# Fitting a minibinder to a strand edge and its neighboring helix

An exposed strand edge poses a double chemical problem: its backbone needs hydrogen-bond partners, while the side chains around it need a complementary surface. On this target, a YgiT-type zinc finger protein from Bacillaceae, the edge carried aromatic residues and lay between a charged stretch of chain and a helix with both acidic and nonpolar groups.

Target sequence: MILAPEKNDYRVKTTCSCGNTAKRREGNSEFFIGPRKIIIKNIPHFYCSYCDKEIFDSTLGTEDLLMYAFKNNMNEVDWNEKSLYI

Starting minibinder, 67 residues: PVRIKAILIKGKLFVELEDDGITYHYEKESSQIIFYLIFNGNLIKYNVKENEKKKTIEVEEEVIMNL

Predicted complex (target, then binder):
Amino acid sequence: MILAPEKNDYRVKTTCSCGNTAKRREGNSEFFIGPRKIIIKNIPHFYCSYCDKEIFDSTLGTEDLLMYAFKNNMNEVDWNEKSLYI
Amino acid sequence: PVRIKAILIKGKLFVELEDDGITYHYEKESSQIIFYLIFNGNLIKYNVKENEKKKTIEVEEEVIMNL
């Protein structure tokens, strides 16, 4: 097991589970915690247009920002302002 | 235990989750829905998505953190 491998911040694409190429973008994505919908604005991810899937790097801290928004009753939070909150 | 039922109809994914008498409904115009539950102090991620090759709907469950 490789623990905490160094993240490559400049990758422009990855392979989707469907076998097609998913391209890097920064966009708004919706998540749910229980019945609550929370939108993270401008979150970097890979998008596969063939199957309409979003692929998130597990090392990005997405869940930390989601939990901050959840605890503070926010329906949306901007990824570019992450350092202000967490 | 958590019970999840999911179906994809005309590009829209419908998910029903039932846990101990509580039912959650999620829907999205996509082949994927990501949702989280908080259970026993843990944040648990569910990634419900279509497997295009098998024509099935798969559920991935991951314990993310203790709260």
């Amino acid at each position: 097991m490789i623990l905490a491998p160094e993240k490559n911040d400049y990758r422009v694409k990855t392979t989707c589970s469907c076998g097609n190429t998913a391209k890097r973008r920064e966009g708004n994505s919706e998540f749910f915690i229980g019945p609550r919908k929370i939108i993270i604005k401008n979150i970097p991810h890979f998008y596969c247009s063939y199957c309409d899937k979003e692929i998130f790097d597990s090392t990005l801290g997405t869940e930390d920002l989601l939990m901050y928004a959840f605890k503070n009753n926010m329906n949306e939070v901007d990824w570019n302002e992450k350092s202000l909150y967490i | 235990p958590v019970r999840i039922k999911a179906i994809l109809i005309k590009g829209k994914l419908f998910v029903e989750l039932e846990d101990d008498g509580i039912t959650y409904h999620y829907e999205k115009e996509s082949s994927q829905i990501i949702f989280y539950l908080i259970f026993n102090g843990n944040l648990i991620k569910y990634n419900v998505k279509e497997n295009e090759k098998k024509k099935t709907i798969e559920v991935e469950e991951e314990v993310i953190m203790n709260l």

All structures and binding outcomes here were computed rather than measured.

In the starting model, binder Y36 paired with the backbone of target F32 and G34, while binder Y26, I33 and F35 gathered around target F32. To one side, binder residues 30 to 32 met target C51 through E54. To the other, the binder's last two strands and tail met the helix bearing target E63 and M67. Each candidate was made from the incumbent, the best design so far, and compared with it.

## The helix and the charged stretch

The first candidate changed I to V at position 64, and the model suggested that affinity stayed about where it was. Valine, one carbon smaller, still rested against target E63. Binder M65 gained contact with target D64, while binder K45 lost its salt bridge to E63. The starting design remained the incumbent.

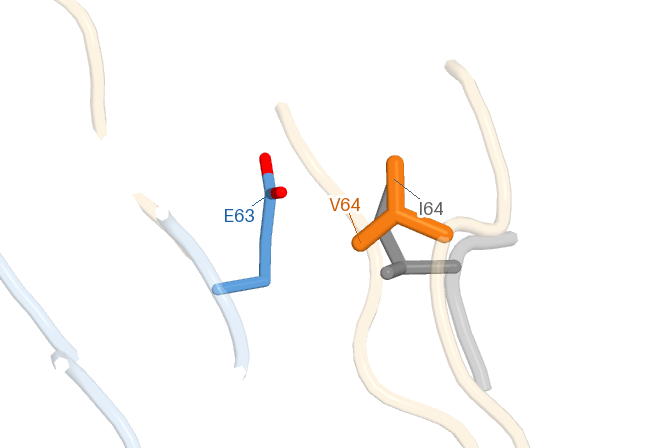
I to V at position 64 beside target E63, with the old side chain gray, the new one orange and the target blue. Dashes in these pictures mark polar contacts in a single prediction; some don't hold up in repeat predictions, and the text doesn't count them.

With Q to Y at position 32, the binder was predicted to hold the target more loosely. Tyrosine kept glutamine's contacts with target K53 and the E54 backbone, and added packing and another hydrogen bond to E54. However, binder K28 left target E30, and binder E50 lost its backbone hydrogen bond to target K53. Accommodating the ring may have cost more than it gained, and glutamine stayed.

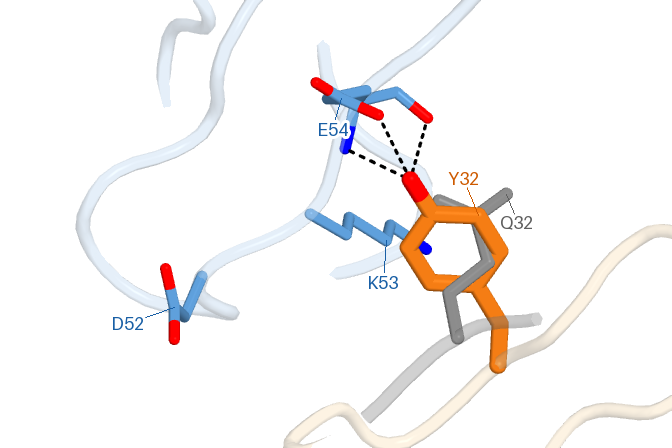
Q to Y at position 32, with target D52, K53 and E54.

Changing M to I at position 65 gave a computed improvement on the incumbent. Methionine had lain against target E63, whereas isoleucine made no lasting contact. Binder I38 gained target M67, binder L67 moved from M67 to E63, and binder K28 lost its salt bridge to target E54. The benefit may have come indirectly, from a resettled tail. This candidate became the incumbent.

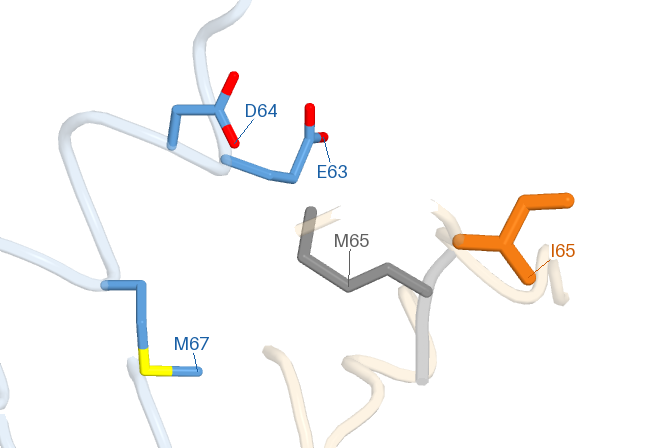
M to I at position 65, with target E63, D64 and M67.

## The strand edge and its surroundings

The next candidate combined I to L at position 34, F to I at position 35 and L to F at position 67. In silico, its affinity fell far below the incumbent's. Binder I34 had packed against target F31 and F56 and paired with the F32 backbone, binder F35 had met F32, and binder L67 had touched the helix. The variant could not be placed reliably, and no single mutation could be blamed.

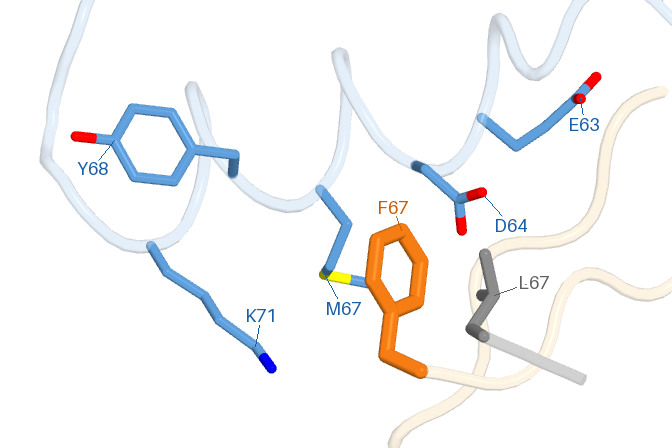
L to F at position 67, overlaid on the earlier pose, with target E63, D64, M67, Y68 and K71.

With Y to Q at position 24, Y to N at position 26 and K to F at position 53, the predicted grip loosened sharply. The tyrosines had covered target F32, G34 and P35, and Y26 had hydrogen-bonded to the G34 backbone. No convincing complex emerged. Smaller polar groups plausibly covered this turn poorly, although the change at 53 could also have contributed.

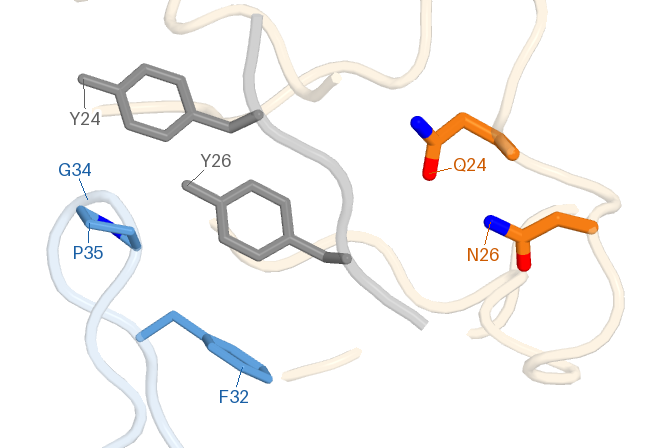
Y to N at position 26 and Y to Q at position 24, overlaid on the earlier pose, with target F32, G34 and P35.

For K to T at position 53 alone, the model suggested higher affinity than before. This binder loop lysine had only grazed target S17, C18 and G19, and threonine had no persistent partner. Hydrogen bonding to target D52 passed from binder S30 to S31, but the contacts did not clearly explain the gain. The mutation was carried forward.

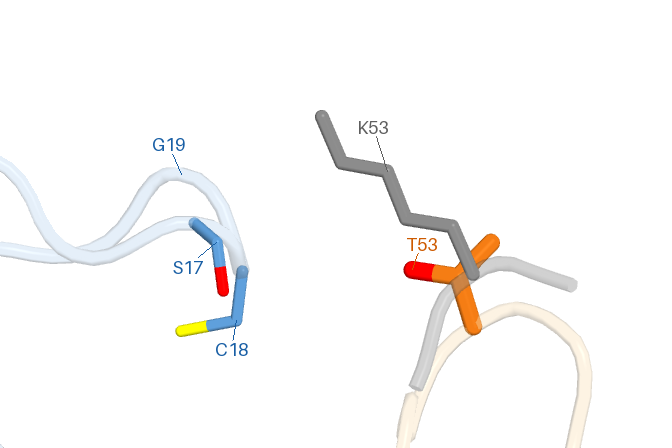
K to T at position 53, with target S17, C18 and G19.

The candidate with I to A at position 64 was expected to bind less tightly. Alanine still touched target E63, but binder L67 lost both E63 and D64. Since valine had been tolerated, some bulk here probably helped support the tail. Isoleucine was retained.

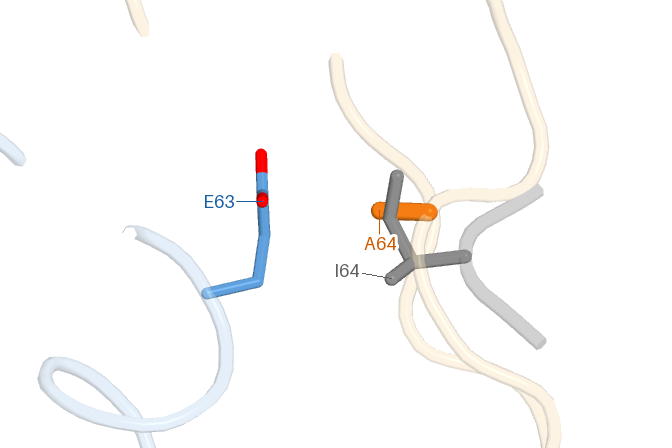
I to A at position 64, with target E63.

Together, I to V at position 34, L to I at position 43 and K to Q at position 49 produced a large computed regression. The original residues had contacted target F31 and F56, E63 and M67, and K53, respectively. The variant had no dependable binding arrangement. Even chemically modest mutations could be costly when made together, though their separate effects remained unknown.

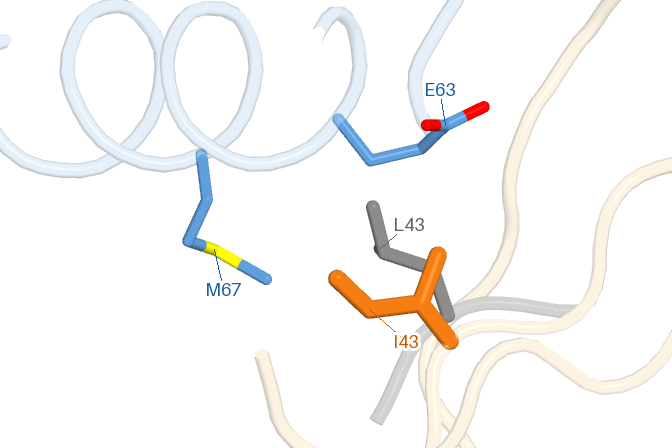
L to I at position 43, overlaid on the earlier pose, with target E63 and M67.

## The aromatic center and the adjoining loop

After F to Y at position 35, modelled affinity declined steeply. Phenylalanine had packed against target F32, and with one added hydroxyl the binder no longer docked with confidence. A buried hydroxyl needs a hydrogen-bond partner and extra room, and this site may have offered neither.

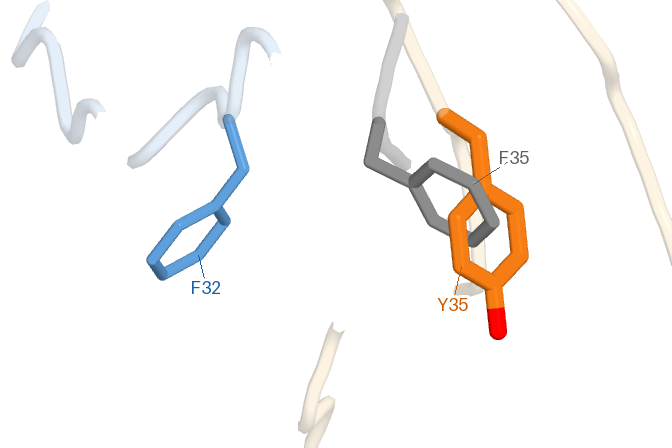
F to Y at position 35, with target F32.

Combining K to N at position 28, S to R at position 30 and Q to S at position 32 greatly weakened the predicted grip. Arginine reached target Y47 and formed salt bridges with D52 and E54, but sat near the like-charged target R25. Binder E52 also gained target C18. Meanwhile, position 28 lost target E30, position 32 lost E54, and binder K49 lost target K53. Repulsion and lost contacts may have outweighed the new salt bridges.

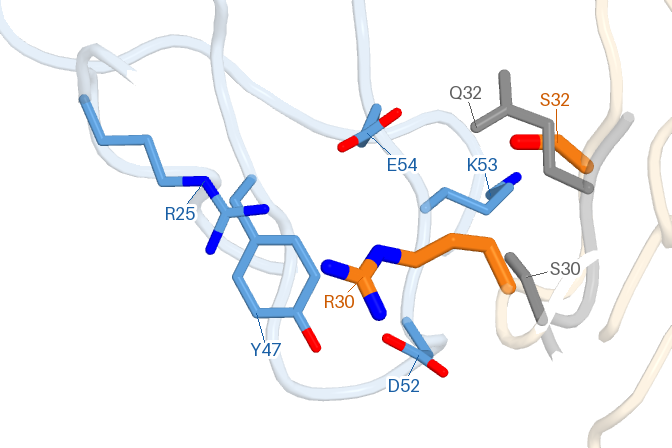
S to R at position 30 and Q to S at position 32, with target R25, Y47, D52, K53 and E54.

Changing I to A at position 33 left affinity far lower, according to the model. Isoleucine had pressed against target F32, which alanine no longer reached. Binder K28 and S31 also lost contacts with target E30 and D52, respectively, suggesting that the larger side chain helped seat its neighbors.

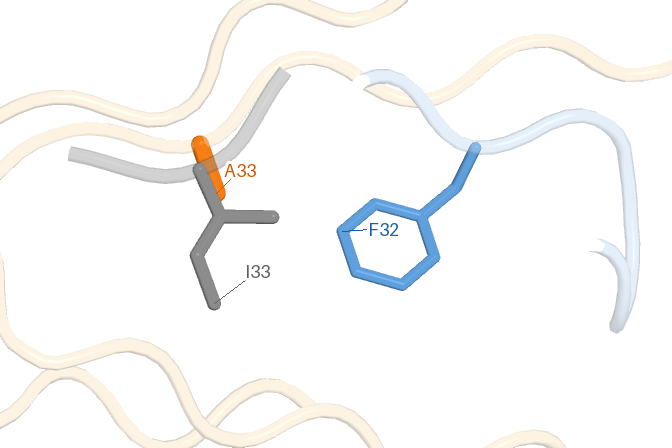
I to A at position 33, with target F32.

With Y to W at position 36, binding was predicted to be much looser. Besides its backbone pairing, tyrosine had nestled against target I33, E63 and L66 and hydrogen-bonded to E63. The tryptophan variant found no reliable placement, perhaps because its wider ring fitted poorly and lacked the hydroxyl.

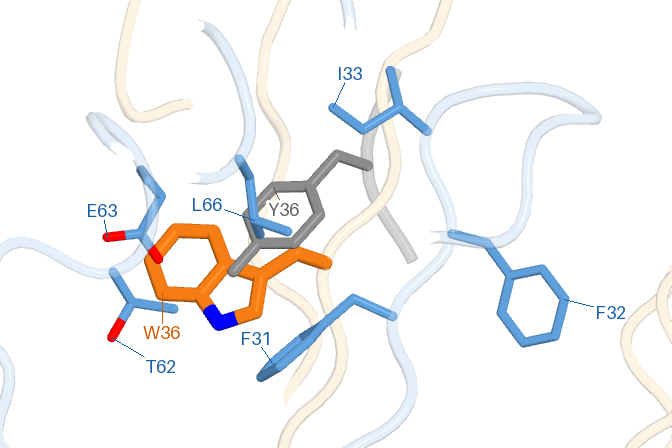
Y to W at position 36, overlaid on the earlier pose, with target F31, F32, I33, T62, E63 and L66.

## The rim of the interface

The combination of K to H at position 28, S to N at position 31 and I to H at position 64 was a major predicted setback. Binder K28 had touched target E30, S31 had hydrogen-bonded to the backbone of target C51 and D52, and I64 had met target E63. The new complex was too uncertain to show which change mattered.

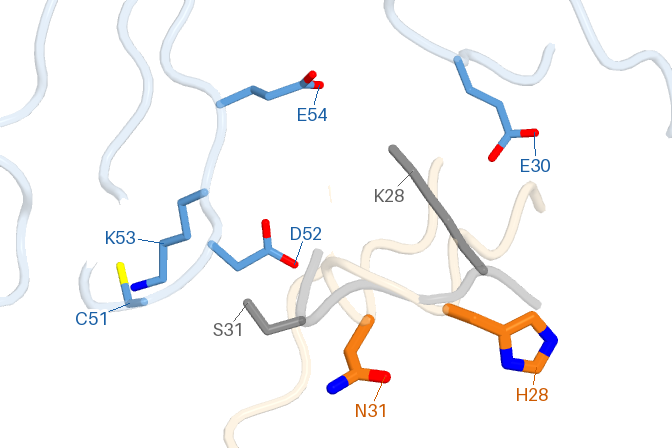
K to H at position 28 and S to N at position 31, overlaid on the earlier pose, with target E30 and C51 through E54.

Another candidate carried E to W at position 27, F to W at position 35 and E to Y at position 52. Its computed affinity dropped far below the incumbent's. Binder E27 had skimmed target F32, F35 had packed against it, and E52 had rested on target C51. No trustworthy pose remained. Crowding at 35 would fit the earlier tyrosine result, but was not isolated here.

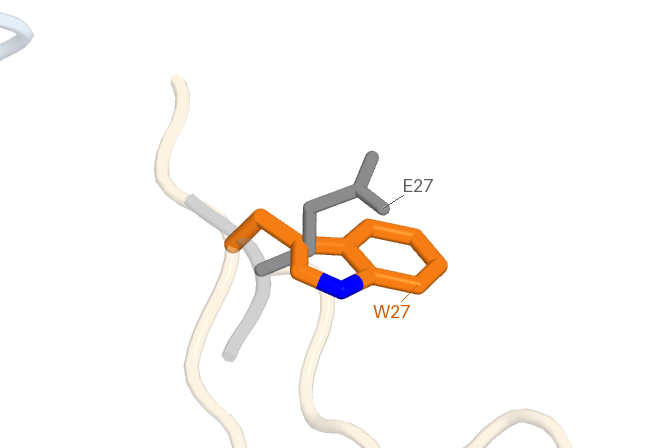
E to W at position 27, with no target residue near enough to be drawn.

With L to A at position 17, K to F at position 49 and E to K at position 52, the modelled grip tightened. Position 17 made no stable target contact in either form. Phenylalanine kept the packing against target K53 while removing a like charge, and lysine at 52 touched target Y50 as well as C51. Either could have helped, although binder S31 lost its hydrogen bond to target D52. All three mutations entered the incumbent.

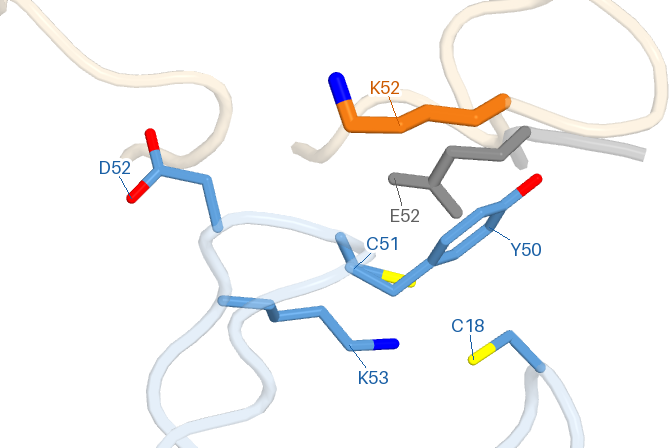
E to K at position 52, with target C18, Y50, C51, D52 and K53.

For K to R at position 28, the model suggested essentially unchanged affinity. Arginine kept the packing against target E30 and added a salt bridge to it, an interaction often worth little where water competes. Lysine stayed.

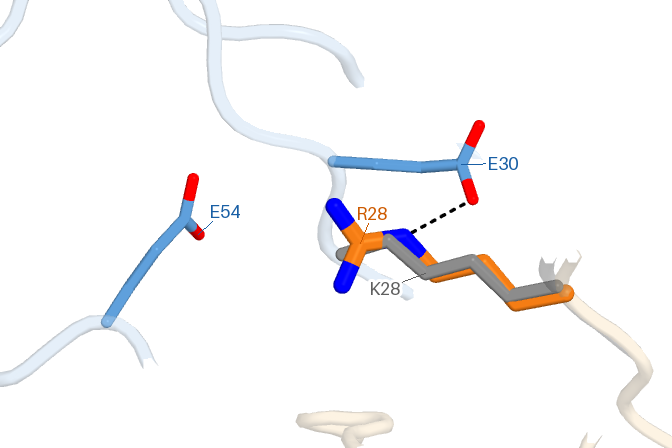
K to R at position 28, with target E30 and E54.

## The whole interface

The best design carried L to A at position 17, K to F at position 49, E to K at position 52, K to T at position 53 and M to I at position 65. Its predicted binding was far better than the starting design's.

Its sequence: PVRIKAILIKGKLFVEAEDDGITYHYEKESSQIIFYLIFNGNLIKYNVFENKTKKTIEVEEEVIINL

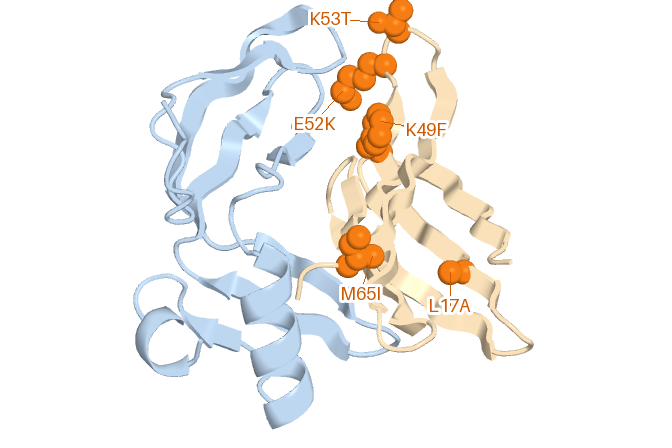
The final complex, with the target pale blue, the binder pale orange and side chains that differ from the start as orange spheres.

The predictions favored a binder strand paired with target F32 and G34 through I34 and Y36, with tyrosine at 36 also reaching target E63. Around target F32, they preferred a full-sized isoleucine at 33 and a plain phenylalanine ring at 35. Binder Y24 and Y26 covered the turn and L43 met the helix, although these, like I34, were changed only in combinations.

At the rim, the models favored glutamine at 32, a long positive side chain at 28, a branched nonpolar one at 64, threonine at 53 and isoleucine at 65, along with F49 and K52 in the company of A17. They argued against enlarging the rings at 35 and 36, placing tyrosine at 32, trimming 33 or 64 to alanine, and adding polar contacts at the expense of existing ones.